# Swapping side chains on a minibinder for elongation factor P hydroxylase

A tryptophan flanked by two tyrosines sits in a loop of elongation factor P hydroxylase from Gammaproteobacteria. This loop and the nearby helices form the site for a 63-residue minibinder.

Target sequence: MLTDVGDTSRHDCRDLIQLFDQTFSESHATRLCGGAEEPLYAPGPPHRIWFTRNYYASALHEVAHWCVAGPQRRQQEDYGYWYAPDGRTEAQQVAFERVEVRPQALEWLFSRAAGWRFRPSADNLAAGLGPSESFKRAIHQQVHCFCREGVSRRVHAFLAALVAFYGTAESVESLLVETRFAWEDVA

Starting binder: RVAGYFFSSTGETALEFVLGGAEPLEAYFARVQALPPAERERQMLGLIVRLADQLIKEMEENQ

Structure prediction before any mutation:
Amino acid sequence: MLTDVGDTSRHDCRDLIQLFDQTFSESHATRLCGGAEEPLYAPGPPHRIWFTRNYYASALHEVAHWCVAGPQRRQQEDYGYWYAPDGRTEAQQVAFERVEVRPQALEWLFSRAAGWRFRPSADNLAAGLGPSESFKRAIHQQVHCFCREGVSRRVHAFLAALVAFYGTAESVESLLVETRFAWEDVA
Amino acid sequence: RVAGYFFSSTGETALEFVLGGAEPLEAYFARVQALPPAERERQMLGLIVRLADQLIKEMEENQ
């Protein structure tokens, strides 16, 4: 057990892999894997979630997407082809951002549980666009909805593993409080 | 590079669902690529909107 609550100076994606695998390798036959060039979900057994290289934030992001994926999608390989190397139009970006609200709100929950700083991501570098104001506000509203209404069993299980390992909260319930997720954290 | 939804596991499966499995993705994109530029853009935006709607519905059902 960590003696220093809130020590965030050390965030190693290998710890995320261990926590994820301990939580889901038996119940869901699923493992978290680093070292990929691009994200990939590969059905198994075991199923594998591949995150980019050793990026801590990328691991949290891919777990968040896995947590919102239904049973049918979890049985199929998925490369993600929303990627637009030459950039997206503004209308395409708005539509894409709609899909990202729930996963990034979960990523924010996981980030807080790990004592990691969450940053919204739109990845529209070719067009020079960052996350829109409306996107960030939608994420903020969604994370508050999760605090009030609760989260899925998979989300709850991973939050529990994170808070226990990092010592960031006494329980998932004490983490899921709206005042822990301020607008200024994503503005 | 921060990994994001752009490389996530959700896109290909959802697109096949939206298209109803009627044609392979390669054939669909080849046909759309042959359209005049304005029509191509409308088709791609329409597809992206339908994909977004379907994915959001699934996410809400699996909370």

All structures and binding changes here are computational predictions, not laboratory observations. Swapped residues always belong to the binder, and the partners they touch belong to the target.

## A52R

Ala52, in binder helix 3, grazes target Trp82, Ala95, Arg98 and Val99. Which is predicted to bind more tightly, A52R or the starting design?

The starting design. The variant has no reliable pose, perhaps because arginine crowds this spot and brings a positive charge near target Arg98.

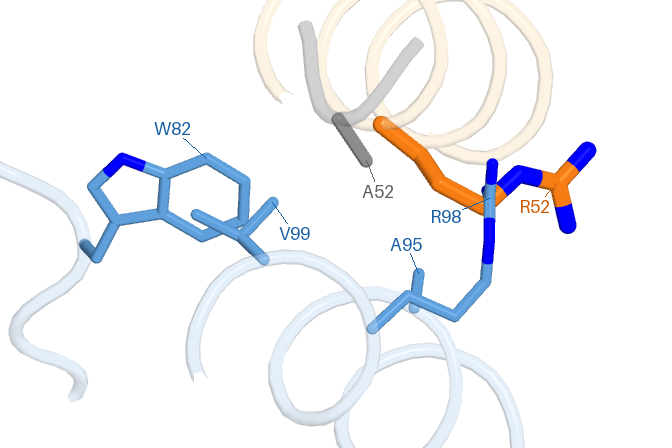
A52R on the earlier pose, with the old side chain gray, the new one orange, and target Trp82, Ala95, Arg98 and Val99 blue. Each close-up shows one of several predicted models, with close polar atoms joined by dashes; the text goes by what most predictions agree on, which may be fewer bonds.

## Y5S

Tyr5, in the binder's opening loop, rests against target Trp82. What happens with serine there?

Predicted binding decreases. The binder cannot be placed with confidence, but serine plausibly offers too little surface to replace the aromatic ring.

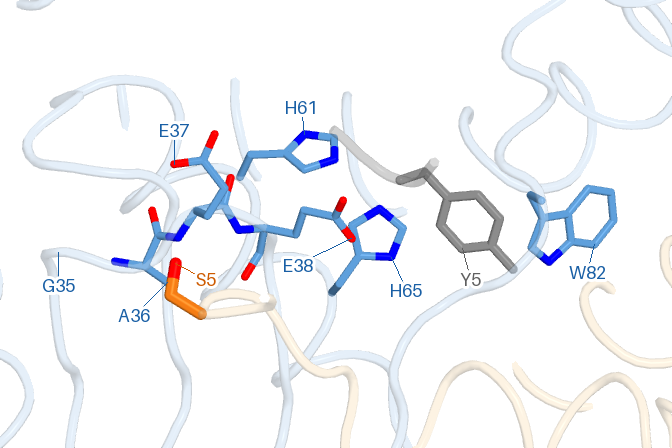
Y5S on the earlier pose, near target His61, His65 and Trp82.

## A52L

Leucine adds uncharged bulk where Ala52 brushes target Ala95 and its neighbors. How does this variant rank against the start?

The start is predicted to bind more strongly. Again no trustworthy pose emerges. Since leucine and arginine both lose, size is a likelier shared cause than charge.

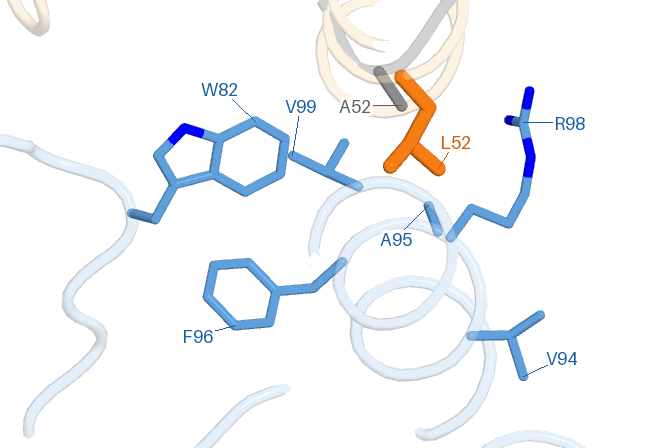
A52L on the earlier pose, among target Trp82, Ala95, Arg98 and Val99.

## A3F

Ala3, in the opening loop, has no lasting target contact. Which way does modelled affinity move with phenylalanine?

It stays about level. Phe3 lies against target Trp82 and Arg88, but the binder shifts and its Gln63 loses a hydrogen bond to target Arg102. Gain and loss may cancel.

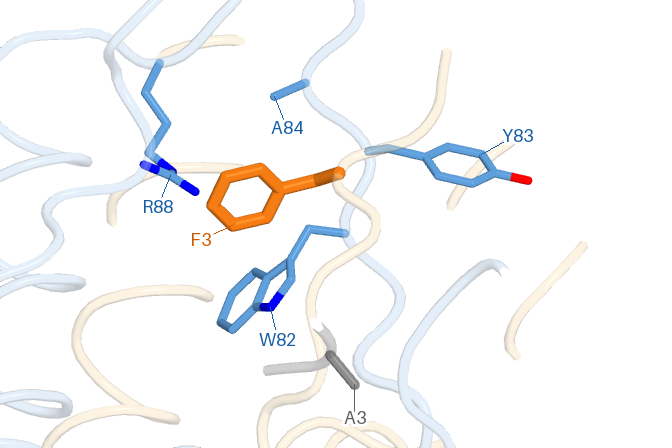
A3F on the new pose, beside target Trp82 and Arg88.

## E12F

Glu12, in binder helix 1, skims target Asp78, Tyr79 and Gly80. Which should bind more tightly, E12F or the start?

Neither, as the predictions look equivalent. The pose moves and Phe12 finds no steady partner, suggesting that this side chain contributes little.

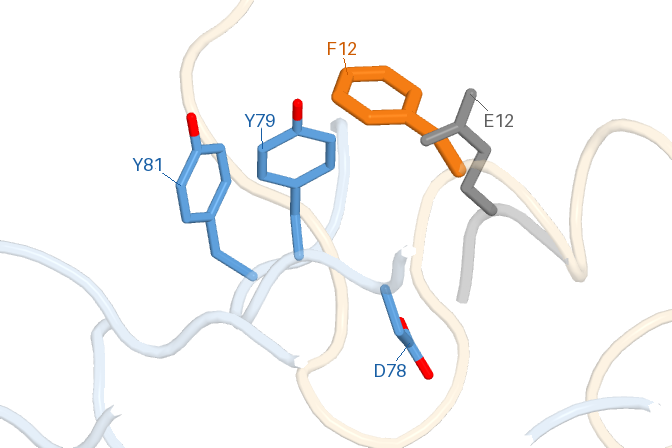
E12F near target Asp78, Tyr79 and Tyr81.

## E12R+E58Q

While Glu12 only skims the target loop, Glu58 in binder helix 3 forms a salt bridge with target Arg73, hydrogen-bonds to the Gly70 backbone and leans on both. What happens when both glutamates are swapped?

Predicted binding falls sharply, leaving no dependable pose. Neutral glutamine cannot keep the salt bridge, a likely cause, although Arg12 may share the blame.

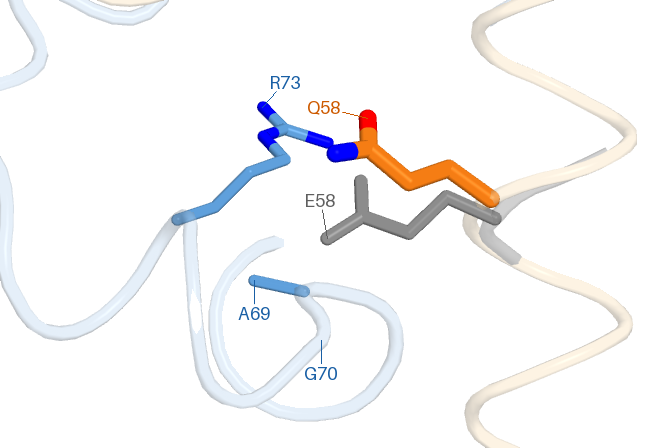
E58Q beside target Ala69, Gly70 and Arg73.

## F6M

Phe6, in the opening loop, lies against target Tyr83. Does methionine rank above or below it?

They are about equal in predicted binding. In a shifted pose, Met6 meets target Leu40, Tyr41, Ile49 and Glu62, and its backbone bonds to His65. Binder Phe29 takes over Tyr83, while binder Tyr5 and Glu58 lose contacts, apparently an even trade.

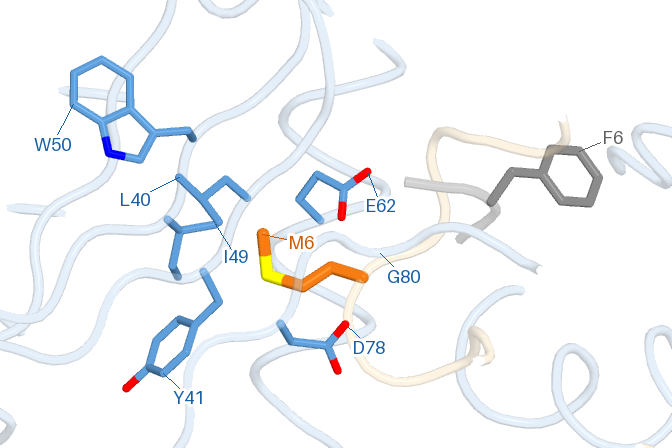
F6M on the new pose, near target Leu40, Tyr41, Ile49 and Glu62.

## F7Q+E12Q

The binder's loop residue Phe7 and helical Glu12 both lightly touch target Tyr79 and Gly80. Where do two glutamines take the computed affinity?

Almost nowhere. Neither holds a target contact, though the pose shifts and binder Ser9 bonds to the backbone of target Glu77. The original side chains probably add little in this setting.

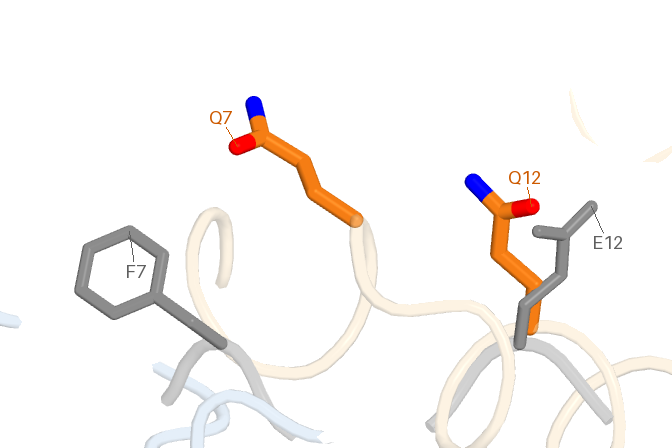
F7Q+E12Q on the new pose, with no target residue close enough to draw.

## F7A+A52G

These swaps trim two marginal contacts, Phe7 by target Tyr79 and Ala52 by target Ala95. Is the variant or the start expected to bind more tightly?

The start is. Without a credible variant pose, contacts cannot explain why. Glycine may loosen helix 3, but its effect is inseparable from losing the Phe7 ring.

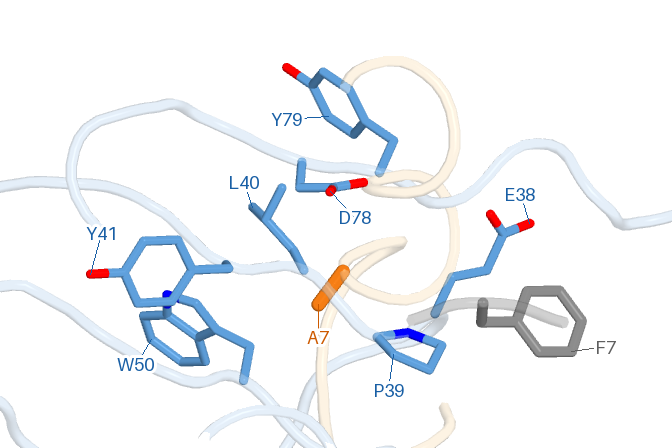
F7A on the earlier pose, near target Leu40, Tyr41 and Tyr79.

## L45D

Leu45, in binder helix 3, sits against target Ala91 and Gln92. What follows if it becomes aspartate?

Predicted binding increases, making this the best design so far. Asp45 hydrogen-bonds to target Thr89 and Gln92 while still touching Ala91, so a short polar side chain seems to suit this patch. As the pose shifts, binder Glu41 also reaches Thr89, and binder Tyr5 leaves target Trp82.

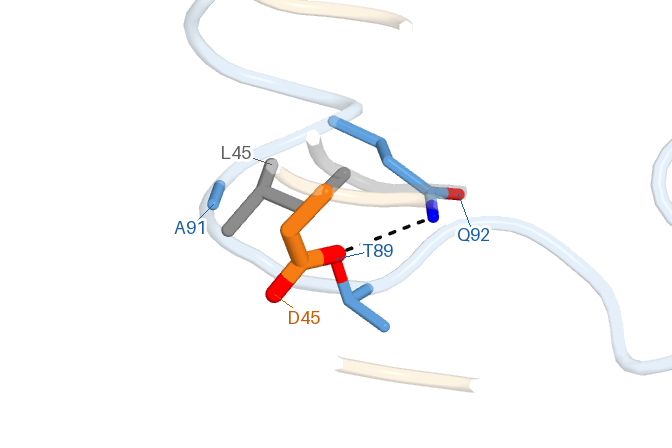
L45D with target Thr89, Ala91 and Gln92.

## R1M+L15M

Neither Arg1 at the binder's tip nor Leu15 in helix 1 steadily touches the target. How do two methionines rank against the L45D design?

The predictions are about level, so neither swap is kept. Met1 only brushes target Tyr83 and Met15 has no regular partner, probably too little to matter.

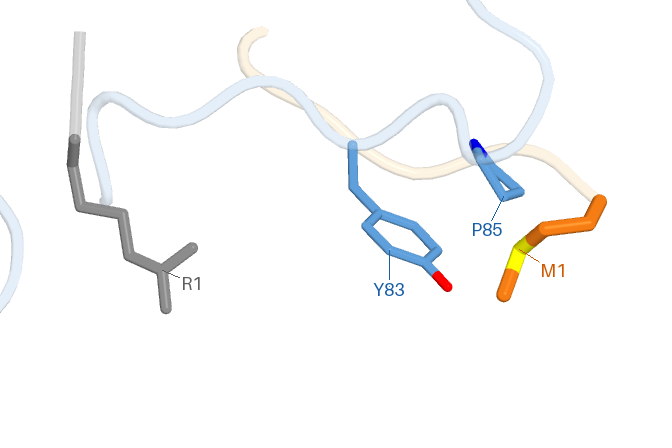
R1M on the new pose, near target Tyr83 and Pro85.

## F6R+G11N

In the L45D design, neither loop residue Phe6 nor Gly11 in helix 1 holds a target contact. Which way does affinity move with this pair?

Strongly upward in the prediction, and both swaps carry forward. Arg6 rests on target Tyr83, and their backbones hydrogen-bond. Asn11 bonds to target Arg73 and the backbones of Gly80 and Tyr81, while binder Tyr5 gains a bond to target Gln92. This polar network probably fastens the binder along the target loop, though neither swap can be credited alone.

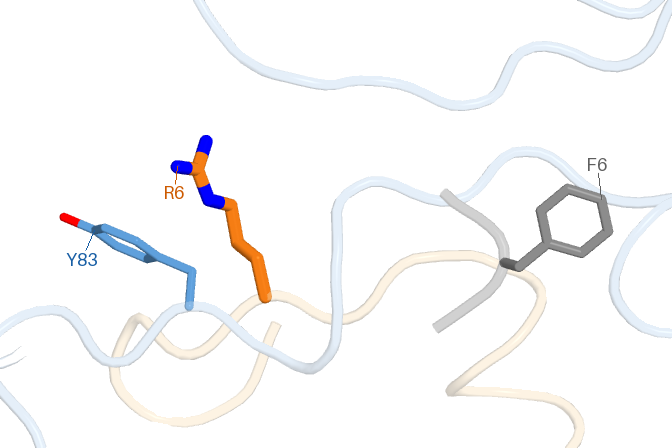
F6R on the new pose, beside target Tyr83.

## T10A

Thr10, in binder helix 1, now hydrogen-bonds to target Arg73 and Gln76 and touches Asp78. Which is predicted to bind more tightly, T10A or the best design so far?

The variant, which becomes the new best. Ala10 loses the side-chain bonds but still touches all three partners, and the backbones of binder Ser9 and Ala10 both bond to that of target Glu77. The smaller side chain may let the main chains fit together.

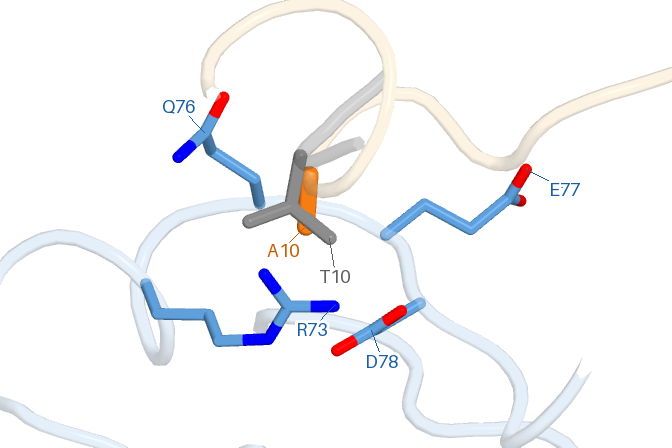
T10A among target Arg73, Gln76, Glu77 and Asp78.

## S8Q

Ser8, in the opening loop, nestles against target Asp78 and Tyr79 and hydrogen-bonds to both. What happens with the longer glutamine?

Modelled binding decreases, so serine stays. Gln8 touches only Tyr79 and loses both bonds, suggesting that this spot suits a short hydroxyl side chain.

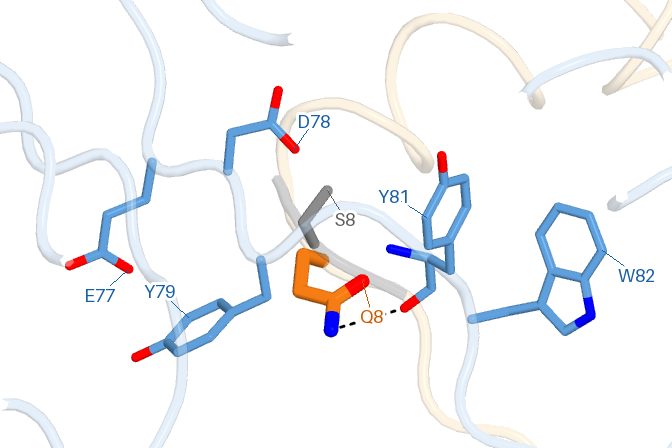
S8Q near target Glu77, Asp78 and Tyr79.

## R6V+A52V

Binder Arg6 pairs with target Tyr83, and binder Ala52 rests on target Ala95. How do two valines rank against the best design so far?

Far below it in predicted binding. Val52 contacts target Trp82, Ala95, Arg98 and Val99, but the pose shifts. Val6 moves to a patch around target Leu40 and Glu62, and binder Tyr5 leaves target Ala84, Pro85 and Gln92. Crowding at position 52 would fit the earlier variants, though either swap could be responsible.

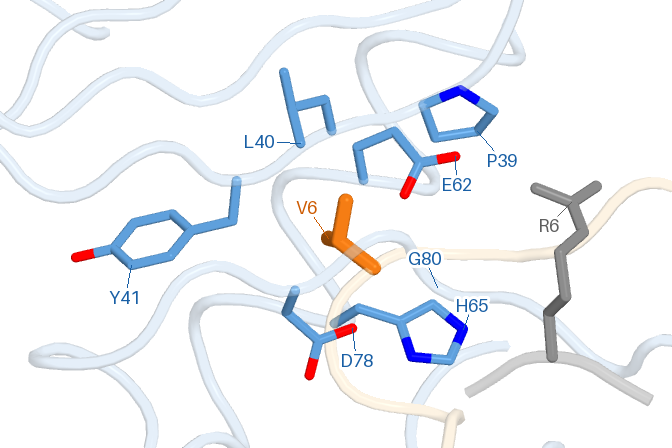
R6V on the new pose, near target Leu40, Tyr41, Glu62 and His65.

## A3E+S9P

Ala3 grazes target Pro85, while Ser9, at the start of helix 1, shares a backbone hydrogen bond with target Glu77. In which direction does this pair move computed affinity?

Upward, and both are kept. Glu3 still only grazes Pro85, whereas Pro9 gives up the bond and packs against target Glu77 and Tyr79. Binder Asn11 adds bonds to target Asp78 and the Tyr79 backbone, and binder Glu58 regains its salt bridge with target Arg73. Proline may steady the helix start, but it is not tested alone.

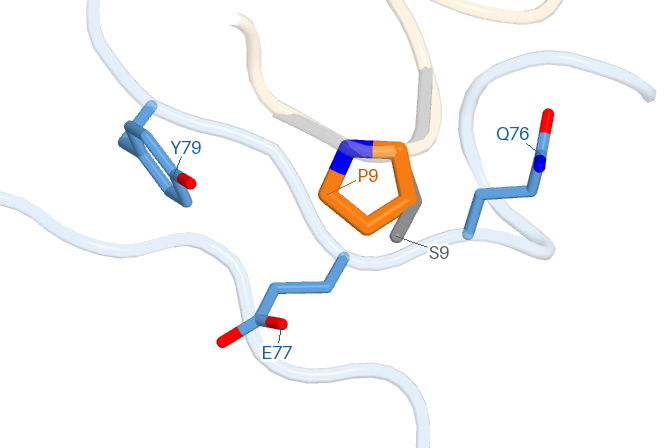
S9P beside target Gln76, Glu77 and Tyr79.

## What this target wants from a binder

The best design overall carries A3E+F6R+S9P+T10A+G11N+L45D and is predicted to bind far better than the start.

Final binder: RVEGYRFSPANETALEFVLGGAEPLEAYFARVQALPPAERERQMDGLIVRLADQLIKEMEENQ

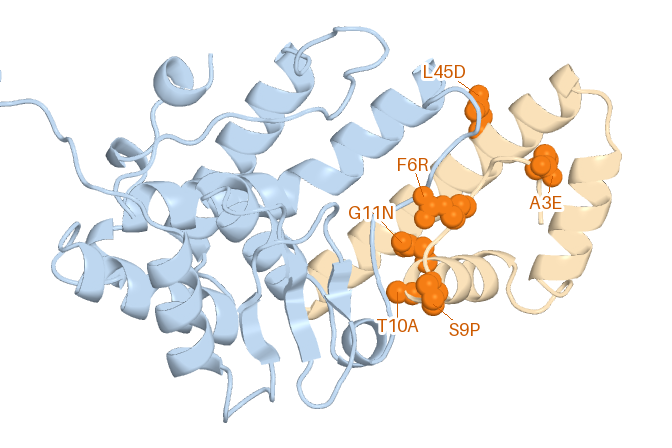
The final complex, with the target pale blue, the binder pale orange and side chains that differ from the start as orange spheres.

The predictions favor a binder that follows the target loop from Gln76 to Tyr83 closely, using backbone hydrogen bonds and compact side chains. Binder Ser8 and Ala10 have direct support, while Arg6, Pro9 and Asn11 are supported only within paired swaps. The binder's aromatic Tyr5 and Phe7 cover target Pro85 and Trp82, respectively.

Along helix 3, they favor a short hydrogen-bond acceptor at position 45 and alanine at 52. In the final model, binder Ile48, Leu55, Ile56 and Met59 supply nonpolar packing, and its acidic Asp53 and Glu58 pair with target Arg98 and Arg73.

The predictions disfavor extra bulk at binder position 52, serine at 5 and glutamine at 8. Paired swaps also suggest caution over glycine at 52, valine at 6 and removing the charge at 58.